# Changing a minibinder against a PadR family regulator

The target is a PadR family transcriptional regulator from Alphaproteobacteria.

Target sequence: MLTTNEQMVMLAISRCGRQAYGLSIQDEMKAHGHAMTLGVLYTVLARLERRQLVHHRDGDATPERGDRAKRFYALTGAGARELRGVLRILDGLRSGPYAPQGA

Starting binder sequence: SMSKKEILKEDYEQNLKDDKQFDKEVDKALEEGGEDDSDLDKDEFESIRANFKEDLEEMEEEIKRLPQ

Modelled complex:
């Protein structure tokens, strides 16, 4: 079962595409009205990675980061399937006579 | 509206405040020697703190690169 924080983080990762790293994931959630601290975000990411629902890779080192690589995250196949399953349930439950409209 | 540099500085300051509070809460929990079976261990928390520090350093460097 995915918690609400896990769902939001996984969706934010999906929206960032190949540029999903700590700050970009945080910014994506903030842009949609959810402020999550970096501490909570990294805690969620660690739990998701332990469950093999996300995976990280290191990007190229750059002089701007003192030659340290940026850590990028992506959903695994299992993570994408878990998320899609939850979203399918939510879509079904919110459809019908009272369906929320987008912004 | 605010410049990109001003926005990033505000985000940096907020993250810095949240980081200091988070560290205090984690340090207290670890000092008590809790037996949490559902929570992350000390090595995982140290990795989280390292990632946090690197993100703050990246924000600081980006602020320096932005014009006024």
């Amino acid at each position: 079962m995915l918690t609400t924080n896990e769902q939001m983080v996984m969706l934010a990762i999906s929206r960032c595409g190949r540029q999903a790293y700590g700050l970009s994931i945080q910014d994506e959630m903030k842009a949609h009205g959810h402020a999550m601290t970096l501490g909570v975000l990294y805690t969620v990411l660690a739990r998701l990675e332990r469950r093999q629902l996300v995976h990280h890779r290191d990007g190229d080192a750059t002089p701007e980061r003192g030659d340290r690589a940026k850590r990028f995250y992506a959903l695994t196949g299992a993570g994408a399937r878990e998320l899609r399953g939850v979203l399918r349930i939510l879509d079904g439950l919110r459809s019908g006579p009272y369906a929320p409209q987008g912004a | 509206s605010m410049s990109k540099k001003e926005i990033l500085k505000e985000d940096y300051e907020q993250n810095l405040k949240d980081d200091k509070q988070f560290d205090k809460e984690v340090d207290k929990a670890l000092e008590e020697g809790g037996e949490d079976d559902s929570d992350l261990d000390k090595d995982e928390f140290e990795s989280i703190r390292a990632n946090f520090k690197e993100d703050l350093e990246e924000m600081e460097e980006e602020i320096k690169r932005l014009p006024q």

All structures here are computer models, and every effect on binding is predicted from them rather than measured.

1. What does D55L do to the starting design? Asp55, in the binder's second helix, lies against the target's Leu23 and Tyr42 and hydrogen-bonds to that tyrosine. The mutant is expected to be a weaker binder, and it cannot be placed on the target with confidence. Leucine cannot make the hydrogen bond, which may be what holds this helix in position.

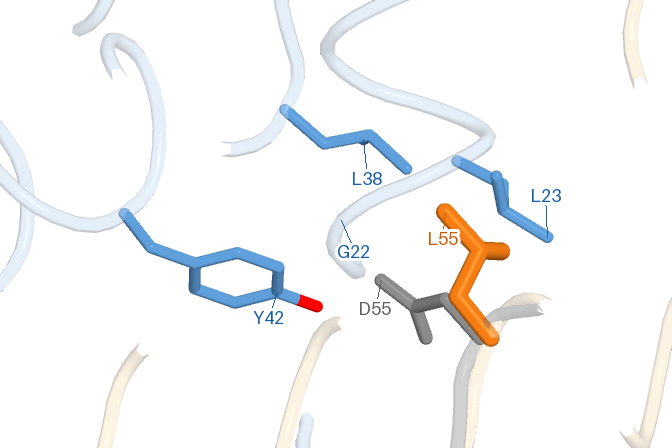
D55L overlaid on the parent's pose near target Leu23 and Tyr42, with the old side chain gray, the new one orange and target residues blue. Only one of the repeated predictions is pictured each time, with dashes for its possible hydrogen bonds; the discussion ignores those that don't recur across predictions.

2. How does the binder respond to N51L/F52M? In the second helix, Asn51 rests on the target's Tyr42, and Phe52 on its Leu38 and Gly39. Predicted binding is greatly improved, and this mutant becomes the parent. Leu51 keeps Tyr42 and also reaches the target's Arg71, while Met52 adds Tyr42 to the old contacts. Fuller nonpolar cover of the tyrosine is a likely reason, though neither change can be credited alone.

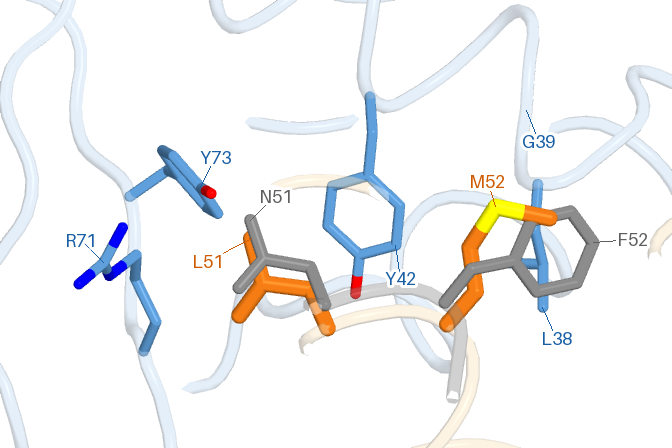
N51L/F52M with target Leu38, Gly39, Tyr42, Arg71 and Tyr73.

3. What happens when D11Y/E58M removes two acids? Asp11, in the first helix, forms a salt bridge with the target's Lys30 but sits near its like-charged Asp27. Glu58, in the second, touches target Leu23 and pairs with Lys70. Predicted binding is reduced. Tyr11 hydrogen-bonds to the target's Gln26 and leans on Gln26 and Lys30, and Met58 meets its Arg65. These contacts apparently fail to repay the lost salt bridges.

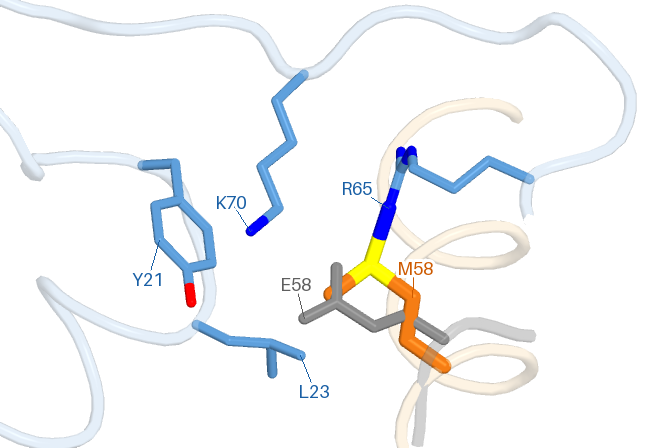
E58M with target Tyr21, Leu23, Arg65 and Lys70.

4. Does S38D, in the loop between the binder's helices, make a difference? Ser38 only grazes the target's Arg47. Predicted binding is essentially unchanged, so the parent is kept. Asp38 has a backbone hydrogen bond with Arg47 but forms no salt bridge, which may be why the extra charge earns nothing.

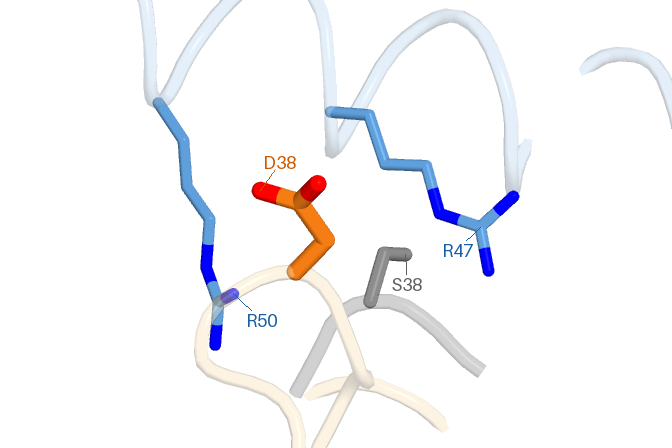
S38D beside target Arg47 and Arg50.

5. How does an aromatic ring fare in M59F? Met59, in the second helix, sits against the target's Leu23. This mutant is expected to be a much weaker binder. Phe59 still touches Leu23, but the target's Leu38 loses contact with binder Asn15 and meets binder Leu56 instead. The rigid ring may shift the helices where flexible methionine fits without disturbance.

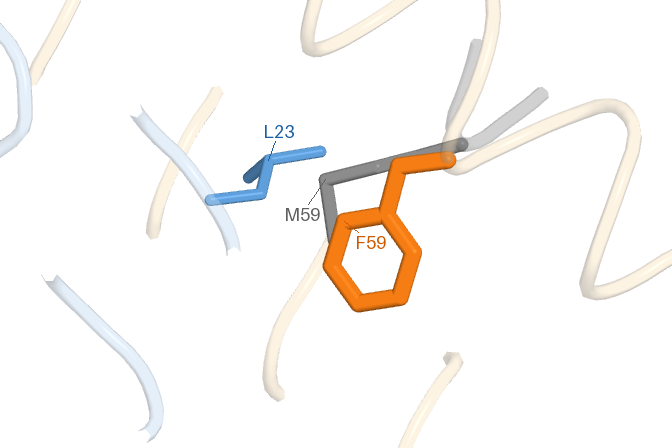
M59F next to target Leu23.

6. What follows from N15I/M52H, a change in each helix? Asn15 hydrogen-bonds to the target's Gln26 and touches Leu38, while Met52 spans target Leu38, Gly39 and Tyr42. Predicted binding is sharply reduced. Both new side chains contact only Leu38, and although binder Asp11 is no longer close to target Asp27, that relief is not enough. The lost hydrogen bond, the thinner packing around a polar histidine, or both could be responsible.

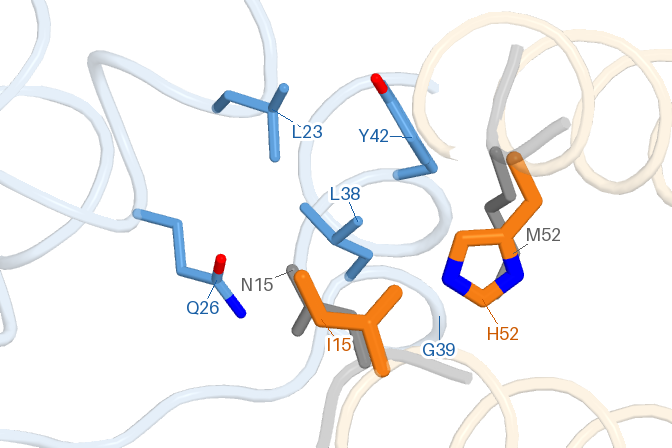
N15I/M52H among target Leu23, Gln26, Leu38, Gly39 and Tyr42.

7. What is the effect of F22M? Phe22, in the first helix, lies over the target's Gly39. A much weaker binder is expected. Met22 merely brushes Gly39 and the target's Thr43. Glycine has no side chain and leaves the helix backbone exposed, a surface that a flat ring probably covers better than a slender chain does.

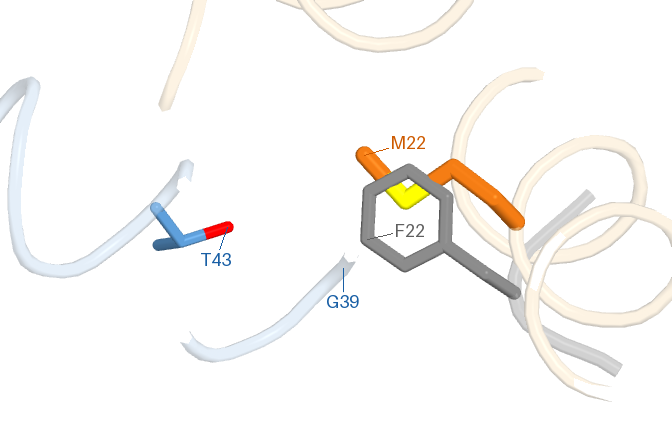
F22M near target Gly39 and Thr43.

8. Where does D11V/L51Q lead? Asp11 pairs with the target's Lys30 close to Asp27, and Leu51 rests on target Tyr42 and Arg71. Predicted binding is greatly reduced. Val11 touches Lys30 without a salt bridge, while Gln51 keeps Tyr42, loses Arg71 and hydrogen-bonds to the target's Tyr73. The new bond seems a poor trade for a charge pair and leucine's packing, though the cost cannot be divided between the changes.

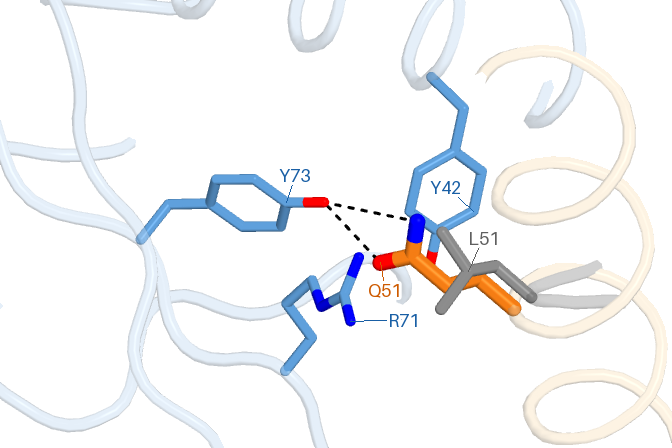
L51Q with target Tyr42, Arg71 and Tyr73.

9. What about F22W/M59K, which brings a larger ring and a positive charge? Phe22 covers the target's Gly39, and Met59 its Leu23. The mutant is expected to be a far weaker binder. Trp22 and Lys59 keep those partners, but binder Asn15 loses target Leu38, and binder Asp11 is no longer near target Asp27. Tryptophan's bulk may displace the first helix, or lysine's charge may sit badly beside a leucine.

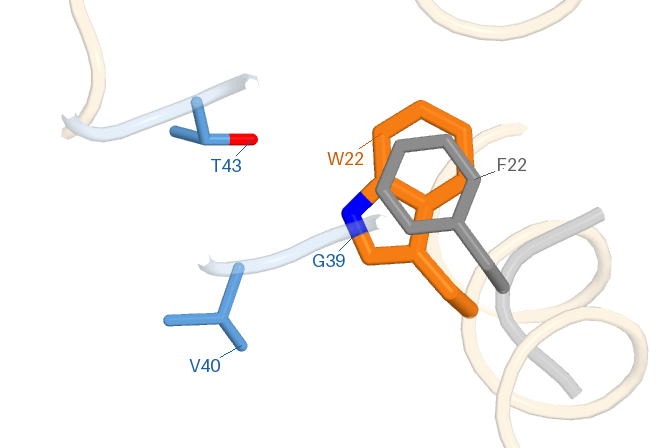
F22W with target Gly39, Val40 and Thr43.

10. How does a small side chain behave in F22S? The parent's Phe22 again starts on the target's Gly39. Predicted binding is reduced, though less severely than with methionine. Ser22 has no lasting contact with the target, but binder Val26 now meets Gly39 and Thr43, and binder Leu30 also meets Thr43. These neighbors may partly make up for the missing ring.

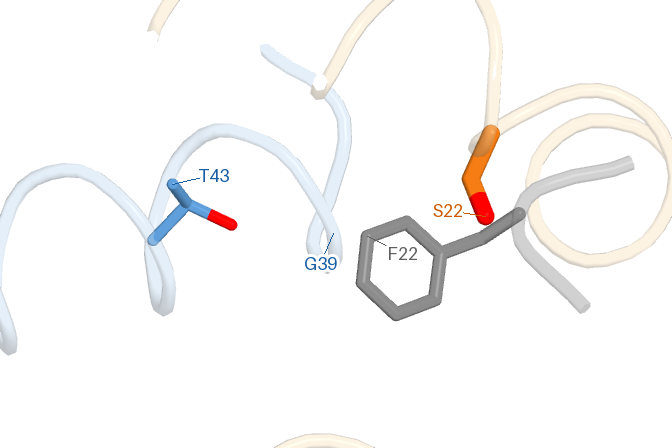
F22S near target Gly39 and Thr43.

11. What comes of shortening an acid with E58D? Glu58 touches the target's Leu23 and forms a salt bridge with Lys70. This mutant is expected to be a stronger binder and takes over as the parent. Asp58 gives up those contacts and pairs with Arg65 and Arg68 in a target loop. The shorter side chain probably holds its charge where both arginines can share it.

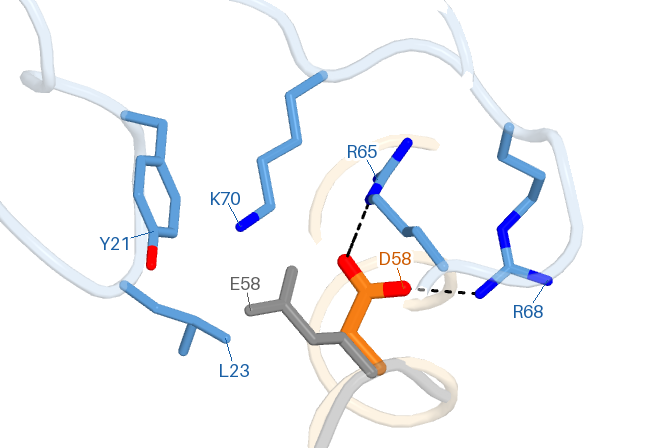
E58D with target Tyr21, Leu23, Arg65, Arg68 and Lys70.

12. How does D18S/E54D compare with the new parent? Asp18, in the first helix, touches the target's Thr37, and Glu54, in the second, pairs with its Arg65. Predicted binding is reduced. Ser18 stays on Thr37, while Asp54 switches its salt bridge to the target's Arg68, against which binder Glu57 now also packs. Drawing an acid away from Arg65 could be costly, but this mutant cannot separate that from the change at 18.

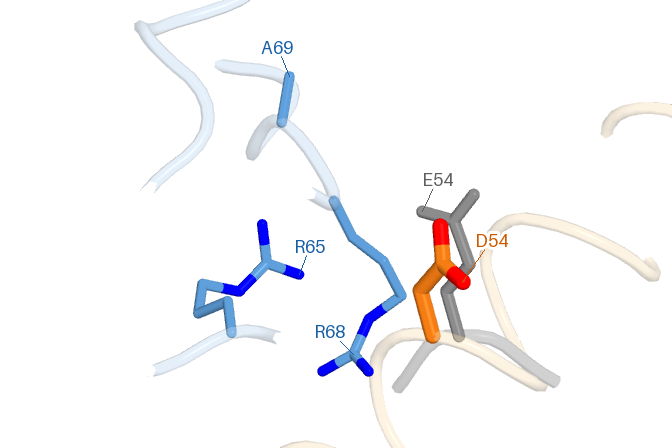
E54D with target Arg65, Arg68 and Ala69.

13. What does D23S/E57A do? The binder's Asp23, in the first helix, has no stable target contact, whereas Glu57, in the second, forms a salt bridge with target Arg68. Predicted binding stays about the same, and the parent is retained. Neither Ser23 nor Ala57 settles against the target. The Glu57 bridge appears dispensable, perhaps because Asp58 already serves that arginine.

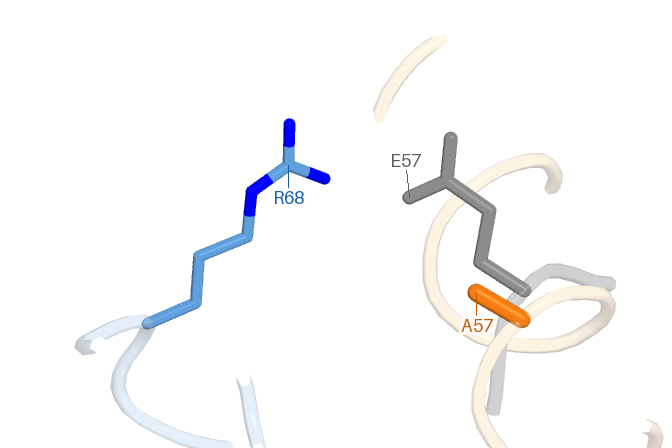
E57A beside target Arg68.

14. What results from placing two aromatics with L51Y/D55W? Leu51 contacts the target's Tyr42 and Arg71, and Asp55 touches target Leu23 and Tyr42, hydrogen-bonding to the latter. The expectation is a much weaker binder, for which no reliable bound arrangement emerges. The rings may crowd Tyr42, and, as with D55L, the aspartate's hydrogen bond is removed.

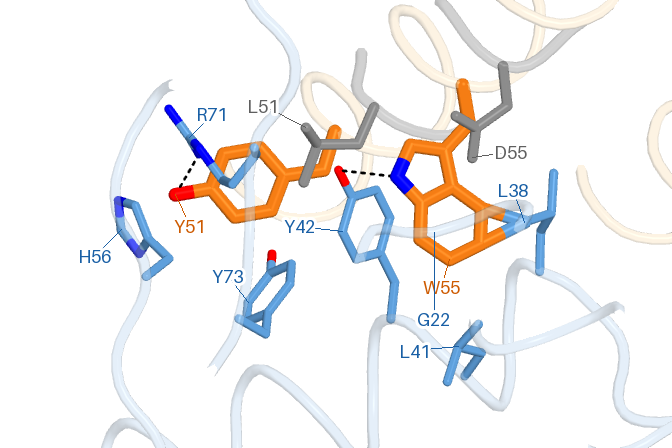
L51Y/D55W among target residues including Leu38, Tyr42, Arg71 and Tyr73.

15. Does lengthening an acid with D18E matter? Asp18 sits against the target's Thr37. Predicted binding is reduced. Glu18 keeps both the charge and the partner, so the contacts offer no explanation. Thr37 lies just before a target helix, where the exact reach of an acid might matter.

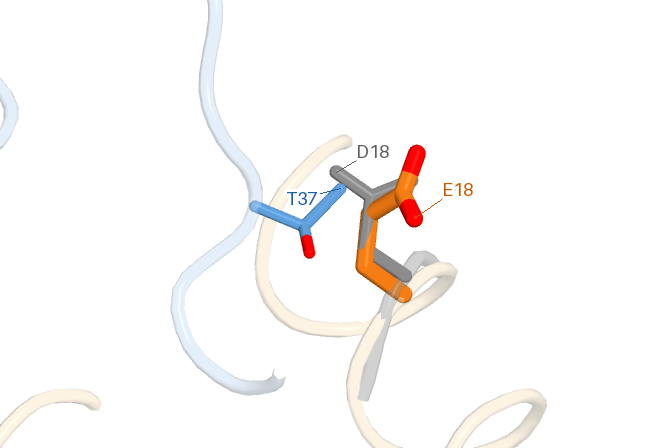
D18E next to target Thr37.

16. And what does D18S do by itself? Asp18 is once more the residue on the target's Thr37. The mutant is expected to be a weaker binder. Ser18 still touches Thr37, again leaving the cause unclear, but with the glutamate result this suggests that both aspartate's length and its charge count. It also means the loss with D18S/E54D need not come from E54D.

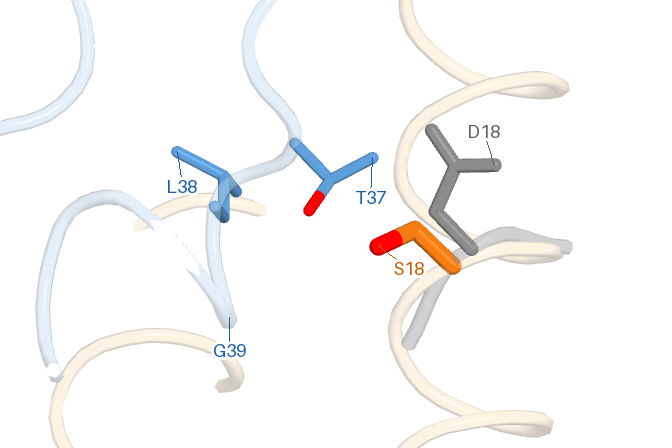
D18S with target Thr37, Leu38 and Gly39.

The best design overall carries N51L/F52M/E58D. Its interface is modelled with confidence, and it is expected to be a much stronger binder than the starting design.

Final binder sequence: SMSKKEILKEDYEQNLKDDKQFDKEVDKALEEGGEDDSDLDKDEFESIRALMKEDLEDMEEEIKRLPQ

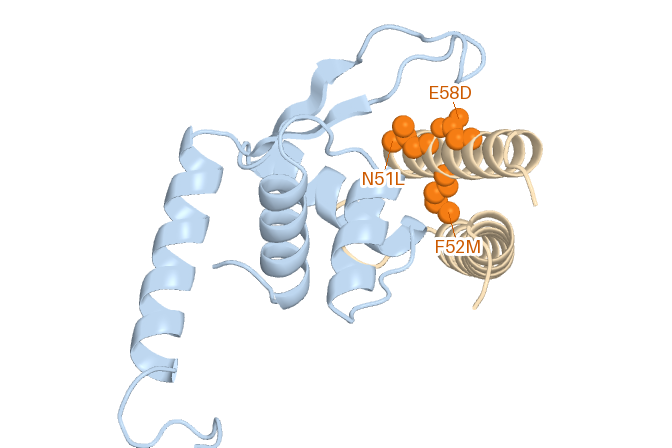
The final complex, with the target pale blue, the binder pale orange and side chains that differ from the start as orange spheres.

The predictions favor a close-fitting, mostly nonpolar center over the target's Leu23, Leu38, Gly39 and Tyr42. On the binder, that means leucine at 51 together with methionine at 52, phenylalanine at 22 and methionine at 59. They also favor short polar residues around it: Asp55 hydrogen-bonded to target Tyr42, Asp18 on Thr37, and probably Asn15 on Gln26, although that position was never changed alone. Binder Leu40 and Ile48 add packing, and Asp39 and Glu44 pair with target Arg47 and Arg50, but these remain untested.

At the edges, the predictions favor acids facing the target's basic residues, most clearly Asp58 between Arg65 and Arg68, and probably Asp11 at Lys30. Binder positions 23, 38 and 57 appear tolerant of the changes tried. The changes to avoid are bulkier rings at the center, hydrophobic replacements for Asp55, polar replacements at 51 or 52 (each tried only alongside another change), and even modest substitutions for Phe22 or Asp18.